# Reading a minibinder interface on glycerate kinase

The target is a glycerate kinase from Bacillales, possibly just one domain of it, and the binder is a 63-residue miniprotein. All structures are computed, and every effect on binding is a prediction rather than a measurement.

Target sequence: NKYRVSAHDADMKETEAIYGQTDSGMTIIEGHLFLNGKKPIQHRSSYGLGEVIKAALDNHTEHLVISLGGLGSFDGGAGMLQALGARFYDDEAQIVDMRKGADLIKYIRRIDLSGVHPQLAKVNIQLMSDFSSRLYGKKSEIM

Starting design: EETVDVDLDDVDMDEEDKAMAIWLAVGAVFNGDLINSIAFKVRVTDDAIELEADNGEKYVLKK

Folding the sequences together gives this model.
Amino acid sequence: NKYRVSAHDADMKETEAIYGQTDSGMTIIEGHLFLNGKKPIQHRSSYGLGEVIKAALDNHTEHLVISLGGLGSFDGGAGMLQALGARFYDDEAQIVDMRKGADLIKYIRRIDLSGVHPQLAKVNIQLMSDFSSRLYGKKSEIM
Amino acid sequence: EETVDVDLDDVDMDEEDKAMAIWLAVGAVFNGDLINSIAFKVRVTDDAIELEADNGEKYVLKK
């Protein structure tokens, strides 16, 4: 099945995104399509990718597979997190709006994740990029 | 209800380090570790950026 979502591209221009969902409920998002734009990289945002992920979560996906690339030289995913409900603050406790450009990352002093979409904690998410191979986690164990 | 914070004030970071720390926060979010009110502390070493949650869980991104 294919779904259409109103979202923003990396230049923050309104666009229509398409994502697919398999019969088993796996959602596939080609994230690199939201990371390209005409502006210099430091003025782009990953916000649109977050909008599509939010739409998939609102549509009760059980599995997310997201192709990613270039986020290391981009906003680190800050725009994406903001679309998903995160808030960023500078050293004066003022909001940093990551829709306005990746170069604003330098002002971020605090990340509030409390508003992040509640389904993110419950959905199996797979990232398909070289960045995902560098991320290591130690899972919590209650004993 | 659920509160999660990442505090970057305690660590001297350039833009690349901040982007890596944010990417680690993405990893923690997508790994499902946001179920409870968890505060994360950031540590920068010569070869890695580390995100340590107050529940002891640790995320590492090698430079």

The binder's first strand and following loop run beside target residues R109 to L113, pairing with them through the backbones of V4, V6 and L8. Its first helix lays I22, W23, V26, V29 and F30 against a largely hydrophobic surface that includes the target's A78, M80, L81 and L120. The binder's L34 and I35 sit in a later loop, and its fourth strand lies near the target's Y136.

Each variant is made from, and compared with, the best design so far.

## 1. V4→M and L24→I

Together these edits rank worse. The binder's V4, in the first strand, pairs with and packs against the target's L113, while L24, in the helix, touches the target's L135. Both replacements stay hydrophobic but change shape. The variant has no reliable pose, and neither edit can be singled out.

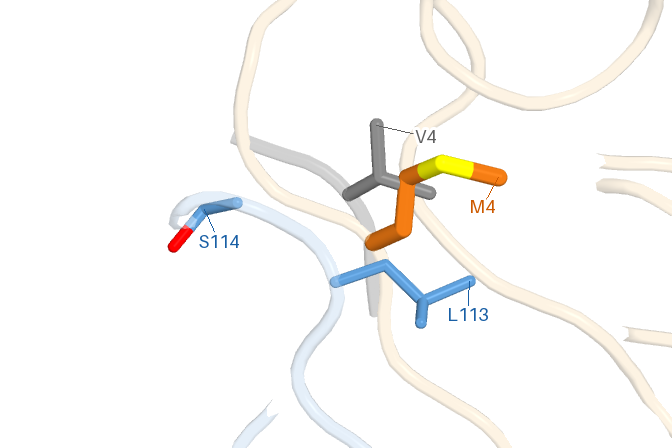
V4→M beside target L113 and S114, with the old side chain gray, the new one orange and target residues blue. These views use one predicted model apiece and draw its polar contacts as dashes; the description keeps to bonds found in a majority of the models.

## 2. L8→N

This loop edit is expected to hurt a great deal. Leucine packs against the target's I108 and R109 and makes a backbone hydrogen bond to R109. With asparagine, the binder cannot be placed confidently. A small polar amide probably replaces that nonpolar packing poorly.

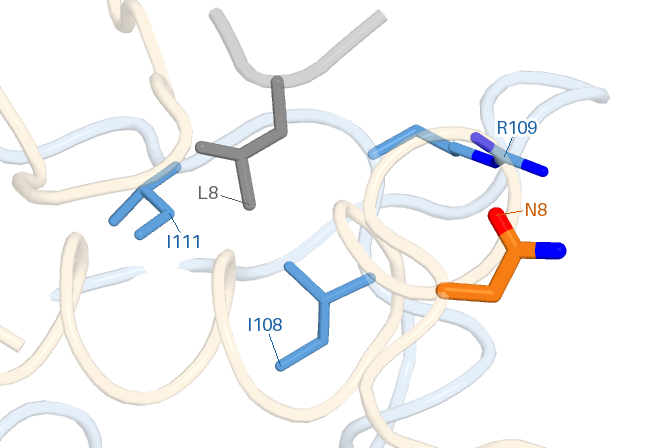
L8→N, laid onto the earlier design's pose, with target I108, R109 and I111.

## 3. K18→I

Isoleucine at this helix position ranks worse. Although lysine lies near the like charge of the target's R109, it packs on I105 and K106 and hydrogen-bonds to the backbones of K106 and I108. Isoleucine's side chain cannot donate such bonds, which may explain why the pose becomes uncertain.

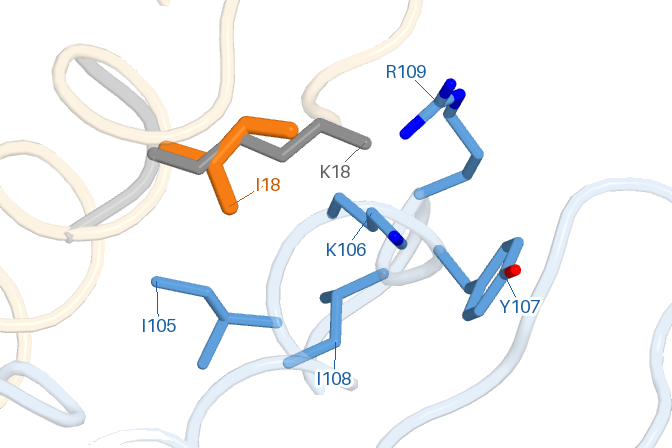
K18→I beside target residues I105 to R109.

## 4. D5→I

The variant ranks better, and I5 is carried forward. Aspartate in the first strand forms a salt bridge with the target's R110 but sits near the negative D112. Isoleucine gives up the bridge and packs on D112, and the binder's V4 gains a backbone hydrogen bond to the target's S114. Relief of charge repulsion may contribute, as may the preference of β-branched residues for strands.

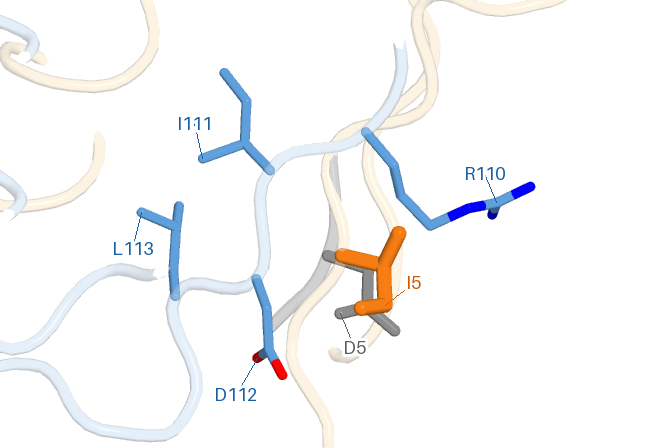
D5→I opposite target residues R110 to L113.

## 5. D7→A and K18→Y

This pair is expected to hurt. The binder's D7 has a salt bridge with the target's R110, which alanine only grazes. Tyrosine at position 18 packs on the target's I105 and K106 and hydrogen-bonds to R109, but lacks lysine's bonds to the backbone. That loss fits variant 3, although either edit could be responsible here.

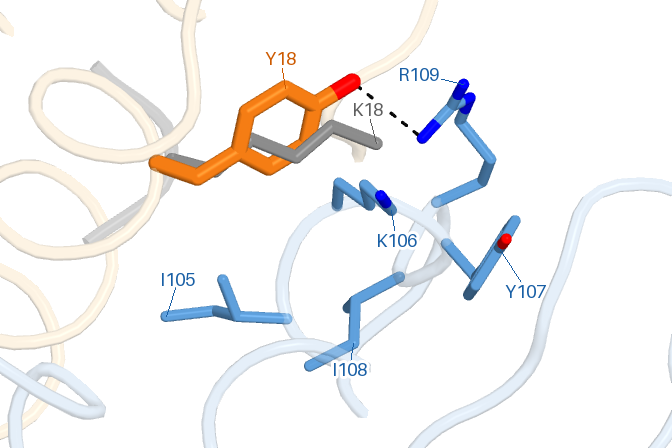
K18→Y with target residues I105 to R109.

## 6. L34→F

Phenylalanine in this loop is expected to help, and the variant becomes the best design so far. Leucine at this stage touches only the target's L113. The ring instead reaches V116, H117, L120 and A121, where a target loop leads into a helix. Covering more of this mostly nonpolar patch is the likely benefit.

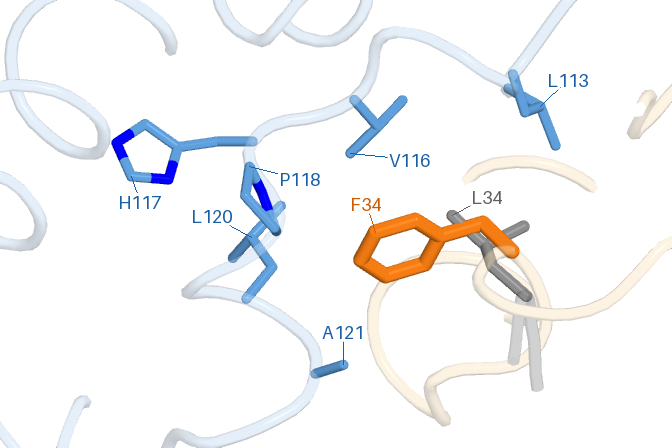
L34→F among target L113, V116, H117, P118, L120 and A121.

## 7. I22→N

The result is a far worse ranking. From the helix, isoleucine rests on the target's G76, A78 and I105, and without it no dependable pose emerges. Glycine and alanine allow a close approach, but this patch offers no polar side chains, so asparagine would probably shed water with little compensation.

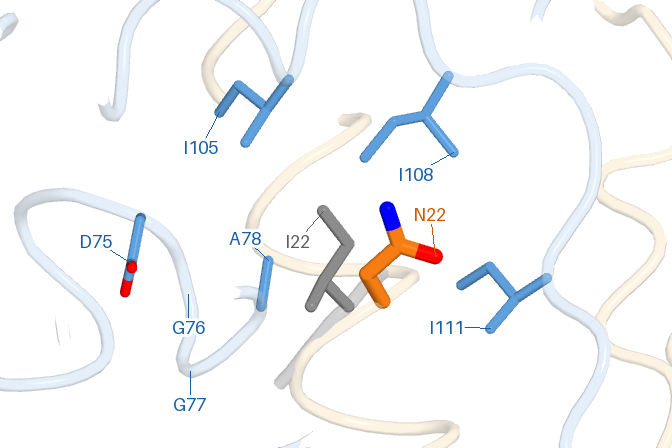
I22→N, laid onto the earlier design's pose, near target G76, A78 and I105.

## 8. I35→L

This swap ranks about the same, so I35 stays. Isoleucine in the loop touches the target's A121, and leucine touches P118 as well. Elsewhere, the salt bridge from binder D7 to target R110 disappears. The position seems to accept either hydrophobic shape.

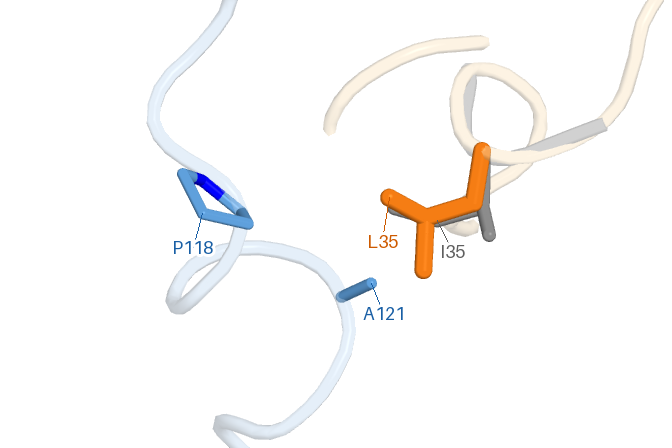
I35→L next to target P118 and A121.

## 9. V6→G and D9→Q

Combined, the edits rank far worse. Valine in the first strand packs on the target's I111 and L113, whereas glycine keeps only the backbone hydrogen bond to I111. In the loop, D9 has a backbone bond to the target's R109, which glutamine scarcely contacts. Both changes weaken the modelled pairing, and their shares cannot be separated.

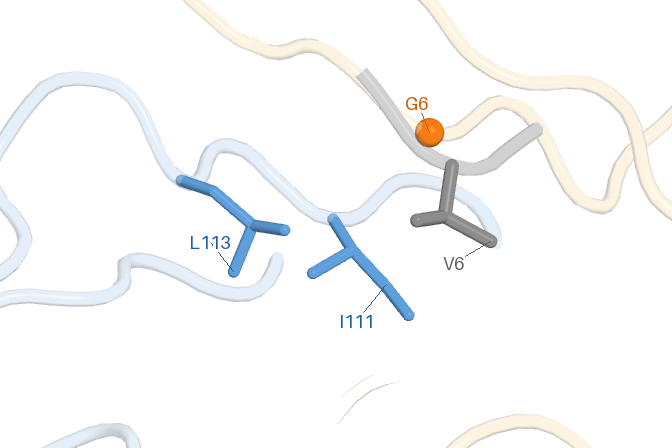
V6→G facing target I111 and L113.

## 10. V6→Y and W23→F

A large loss is expected from these two edits. The binder's V6 sits against the target's I111 and L113, where tyrosine may be too bulky. W23, in the helix, packs on the target's L68, L71, G72 and F131, and phenylalanine offers a smaller ring. With no trustworthy pose, the cause remains open.

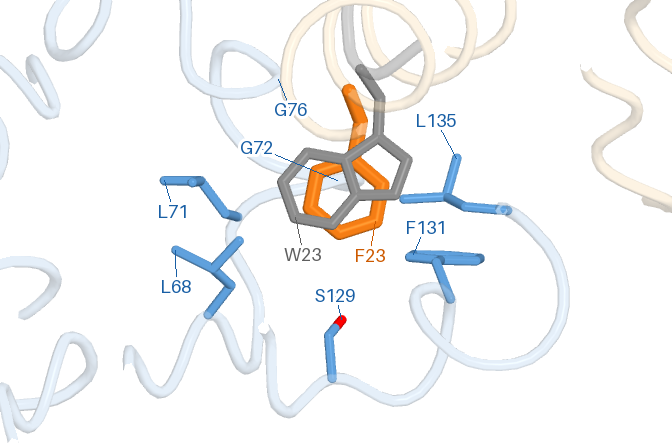
W23→F near target L68, L71, G72 and F131.

## 11. E57→R and K58→R

The double edit ranks better, and both arginines are carried forward. In the fourth strand, E57 by now has no stable contact, and K58 only brushes the target's Y136 and G137. Neither arginine makes a lasting contact, and the binder's V60 stops packing on Y136. The contacts do not explain the gain, and neither edit can take sole credit.

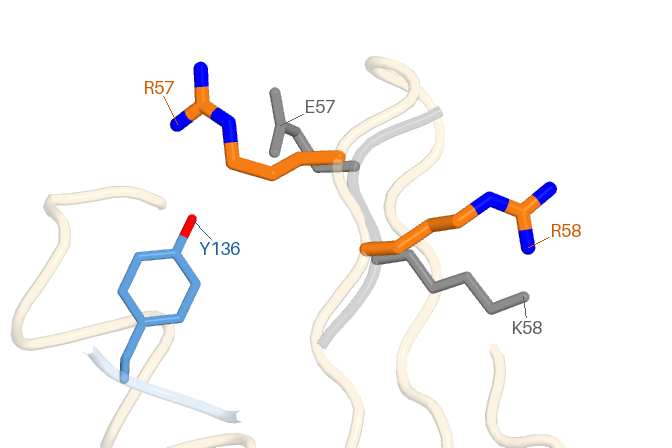
E57→R and K58→R, shown with target Y136.

## 12. V26→A

Trimming this helix residue is expected to hurt. Valine packs on the target's G77, M80 and L81, while alanine reaches only L81. Losing two methyl groups probably leaves this hydrophobic site underfilled.

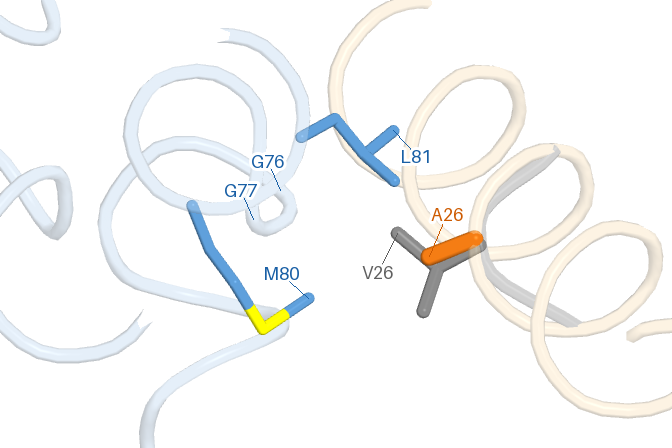
V26→A against target G76, G77, M80 and L81.

## 13. V6→M

Methionine ranks far worse. It preserves the backbone bond and packing with the target's I111 but loses L113, and the binder's V4 loses its bond to the target's S114. This time position 6 changes alone, so hydrophobicity is evidently not enough. Valine's compact, strand-favoring shape seems to matter, a reading that also fits the glycine and tyrosine variants.

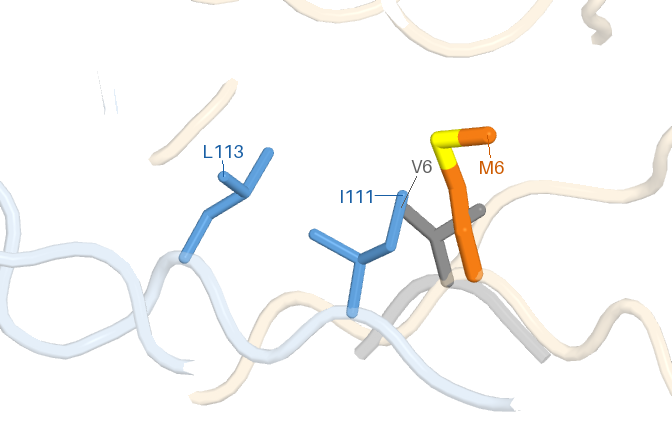
V6→M beside target I111 and L113.

## 14. G27→E and V60→I

These edits leave the ranking essentially unchanged and are not kept. G27, in the helix, lies just within reach of the target's Y136, and glutamate finds no steady partner. In the fourth strand, V60 has no steady contact, while isoleucine makes a backbone hydrogen bond to the target's E141. The new bond brings no net gain in this pairing.

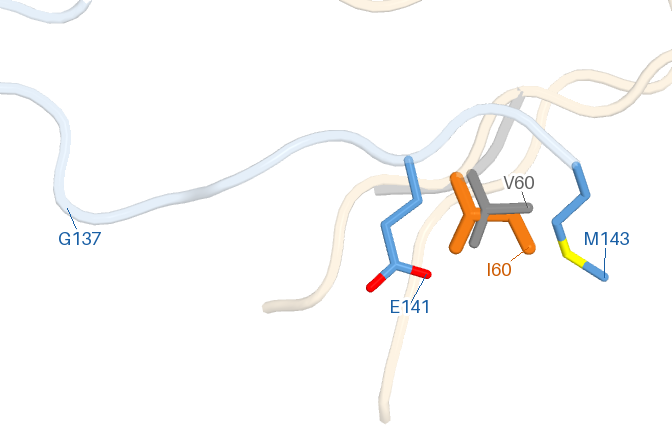
V60→I near target G137, E141 and M143.

## 15. V26→W

Tryptophan here is expected to hurt badly. Valine's fit against the target's G77, M80 and L81 gives way to an uncertain pose, probably because the large ring has no room. Taken with the alanine variant, this suggests a site with a narrow size preference.

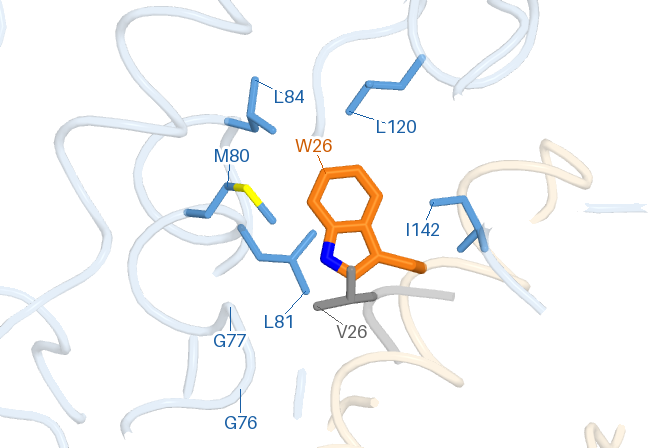
V26→W with target G77, M80, L81 and neighboring residues.

## 16. L8→Y

The variant ranks far worse. Leucine now packs on the target's I108, R109 and I111. Tyrosine keeps the first two and the backbone bond to R109, but misses I111, and the binder's V4, I5 and D9 each lose a contact. Since asparagine also fares poorly, the site appears to need leucine's aliphatic shape to hold the neighboring strand in place.

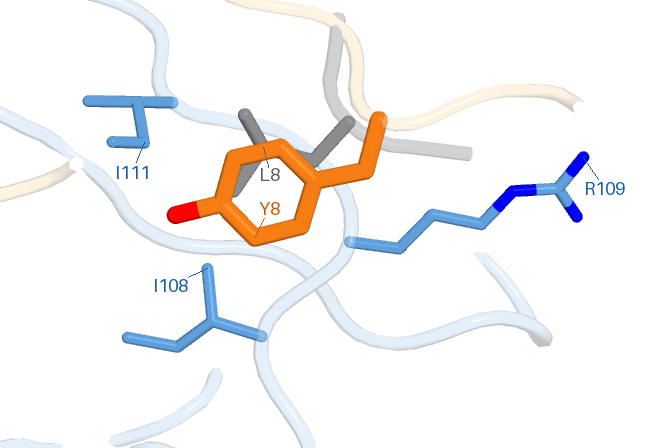
L8→Y alongside target I108, R109 and I111.

## 17. V29→E

Glutamate at this helix position is expected to hurt severely. Valine nestles among the target's L81, L113, V116 and L120, and the variant yields no convincing pose. Burying a carboxylate among these hydrocarbons, with no countercharge, is the probable cost.

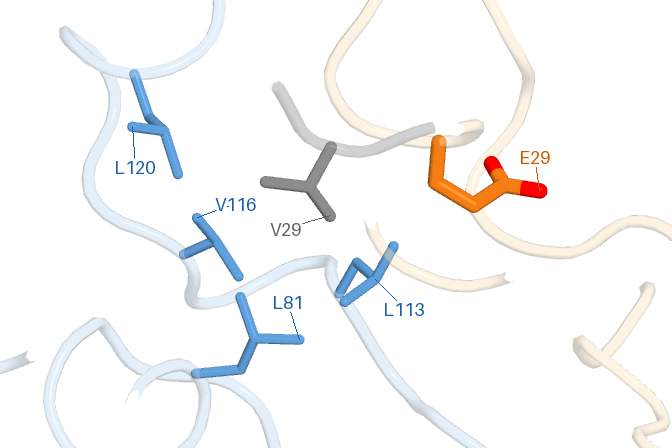
V29→E amid target L81, L113, V116 and L120.

## 18. W23→Q

This edit ranks about level, and W23 is retained. Tryptophan's contacts have by now narrowed to packing on the target's L68 and a backbone bond with G76. Glutamine packs on G72 and G76 instead, and the binder's I22 gains the target's G77. The large ring seems dispensable, which points toward V6→Y as the problem in variant 10 without proving it.

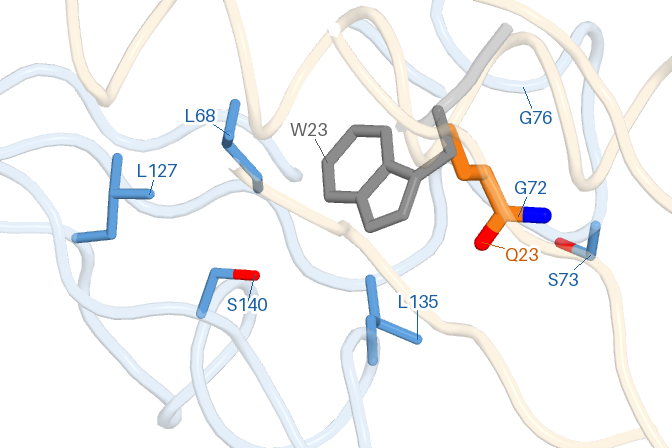
W23→Q near target L68, G72 and G76.

## The final design

The best design overall is variant 11, which carries D5→I, L34→F, E57→R and K58→R. It ranks far better than the start, and its interface is predicted with confidence.

Final sequence: EETVIVDLDDVDMDEEDKAMAIWLAVGAVFNGDFINSIAFKVRVTDDAIELEADNGRRYVLKK

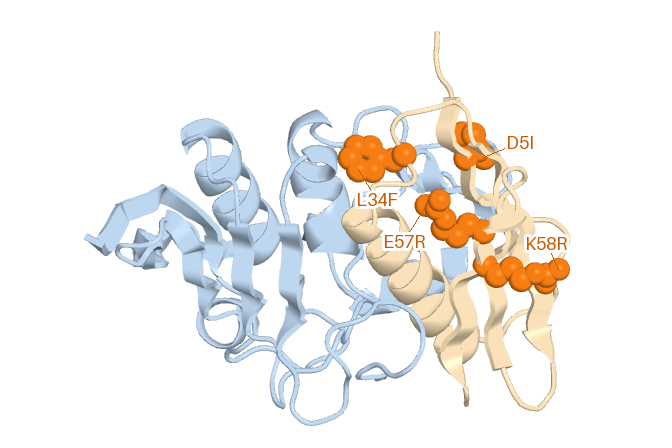
The whole final complex, with the target pale blue, the binder pale orange and the side chains that differ from the start as orange spheres.

## What this target wants from a binder

The predictions favor a binder that pairs its backbone with target residues R109 to L113 and adds closely fitting aliphatic side chains: valine at binder position 6 and leucine at 8. At position 5, opposite the target's D112, isoleucine is preferred to an acid.

Along the binder's helix, they favor lysine at 18 to hydrogen-bond with the target's backbone, followed by medium-sized hydrophobic residues: I22 on the target's G76, A78 and I105, V26 on M80 and L81, and V29 among the leucines. The binder's F30 also packs into this surface, though it is never varied. An aromatic ring at 34 usefully extends the contact toward the target's H117 and A121. Positions 23 and 35 look more tolerant, and the arginines at 57 and 58 are favored as a pair for no evident structural reason.

The changes to avoid, according to these predictions, are polar or charged side chains at 8, 22 and 29, large aromatic rings at 6, 8 and 26, a longer chain at 6, and side chains too small to fill 6 or 26.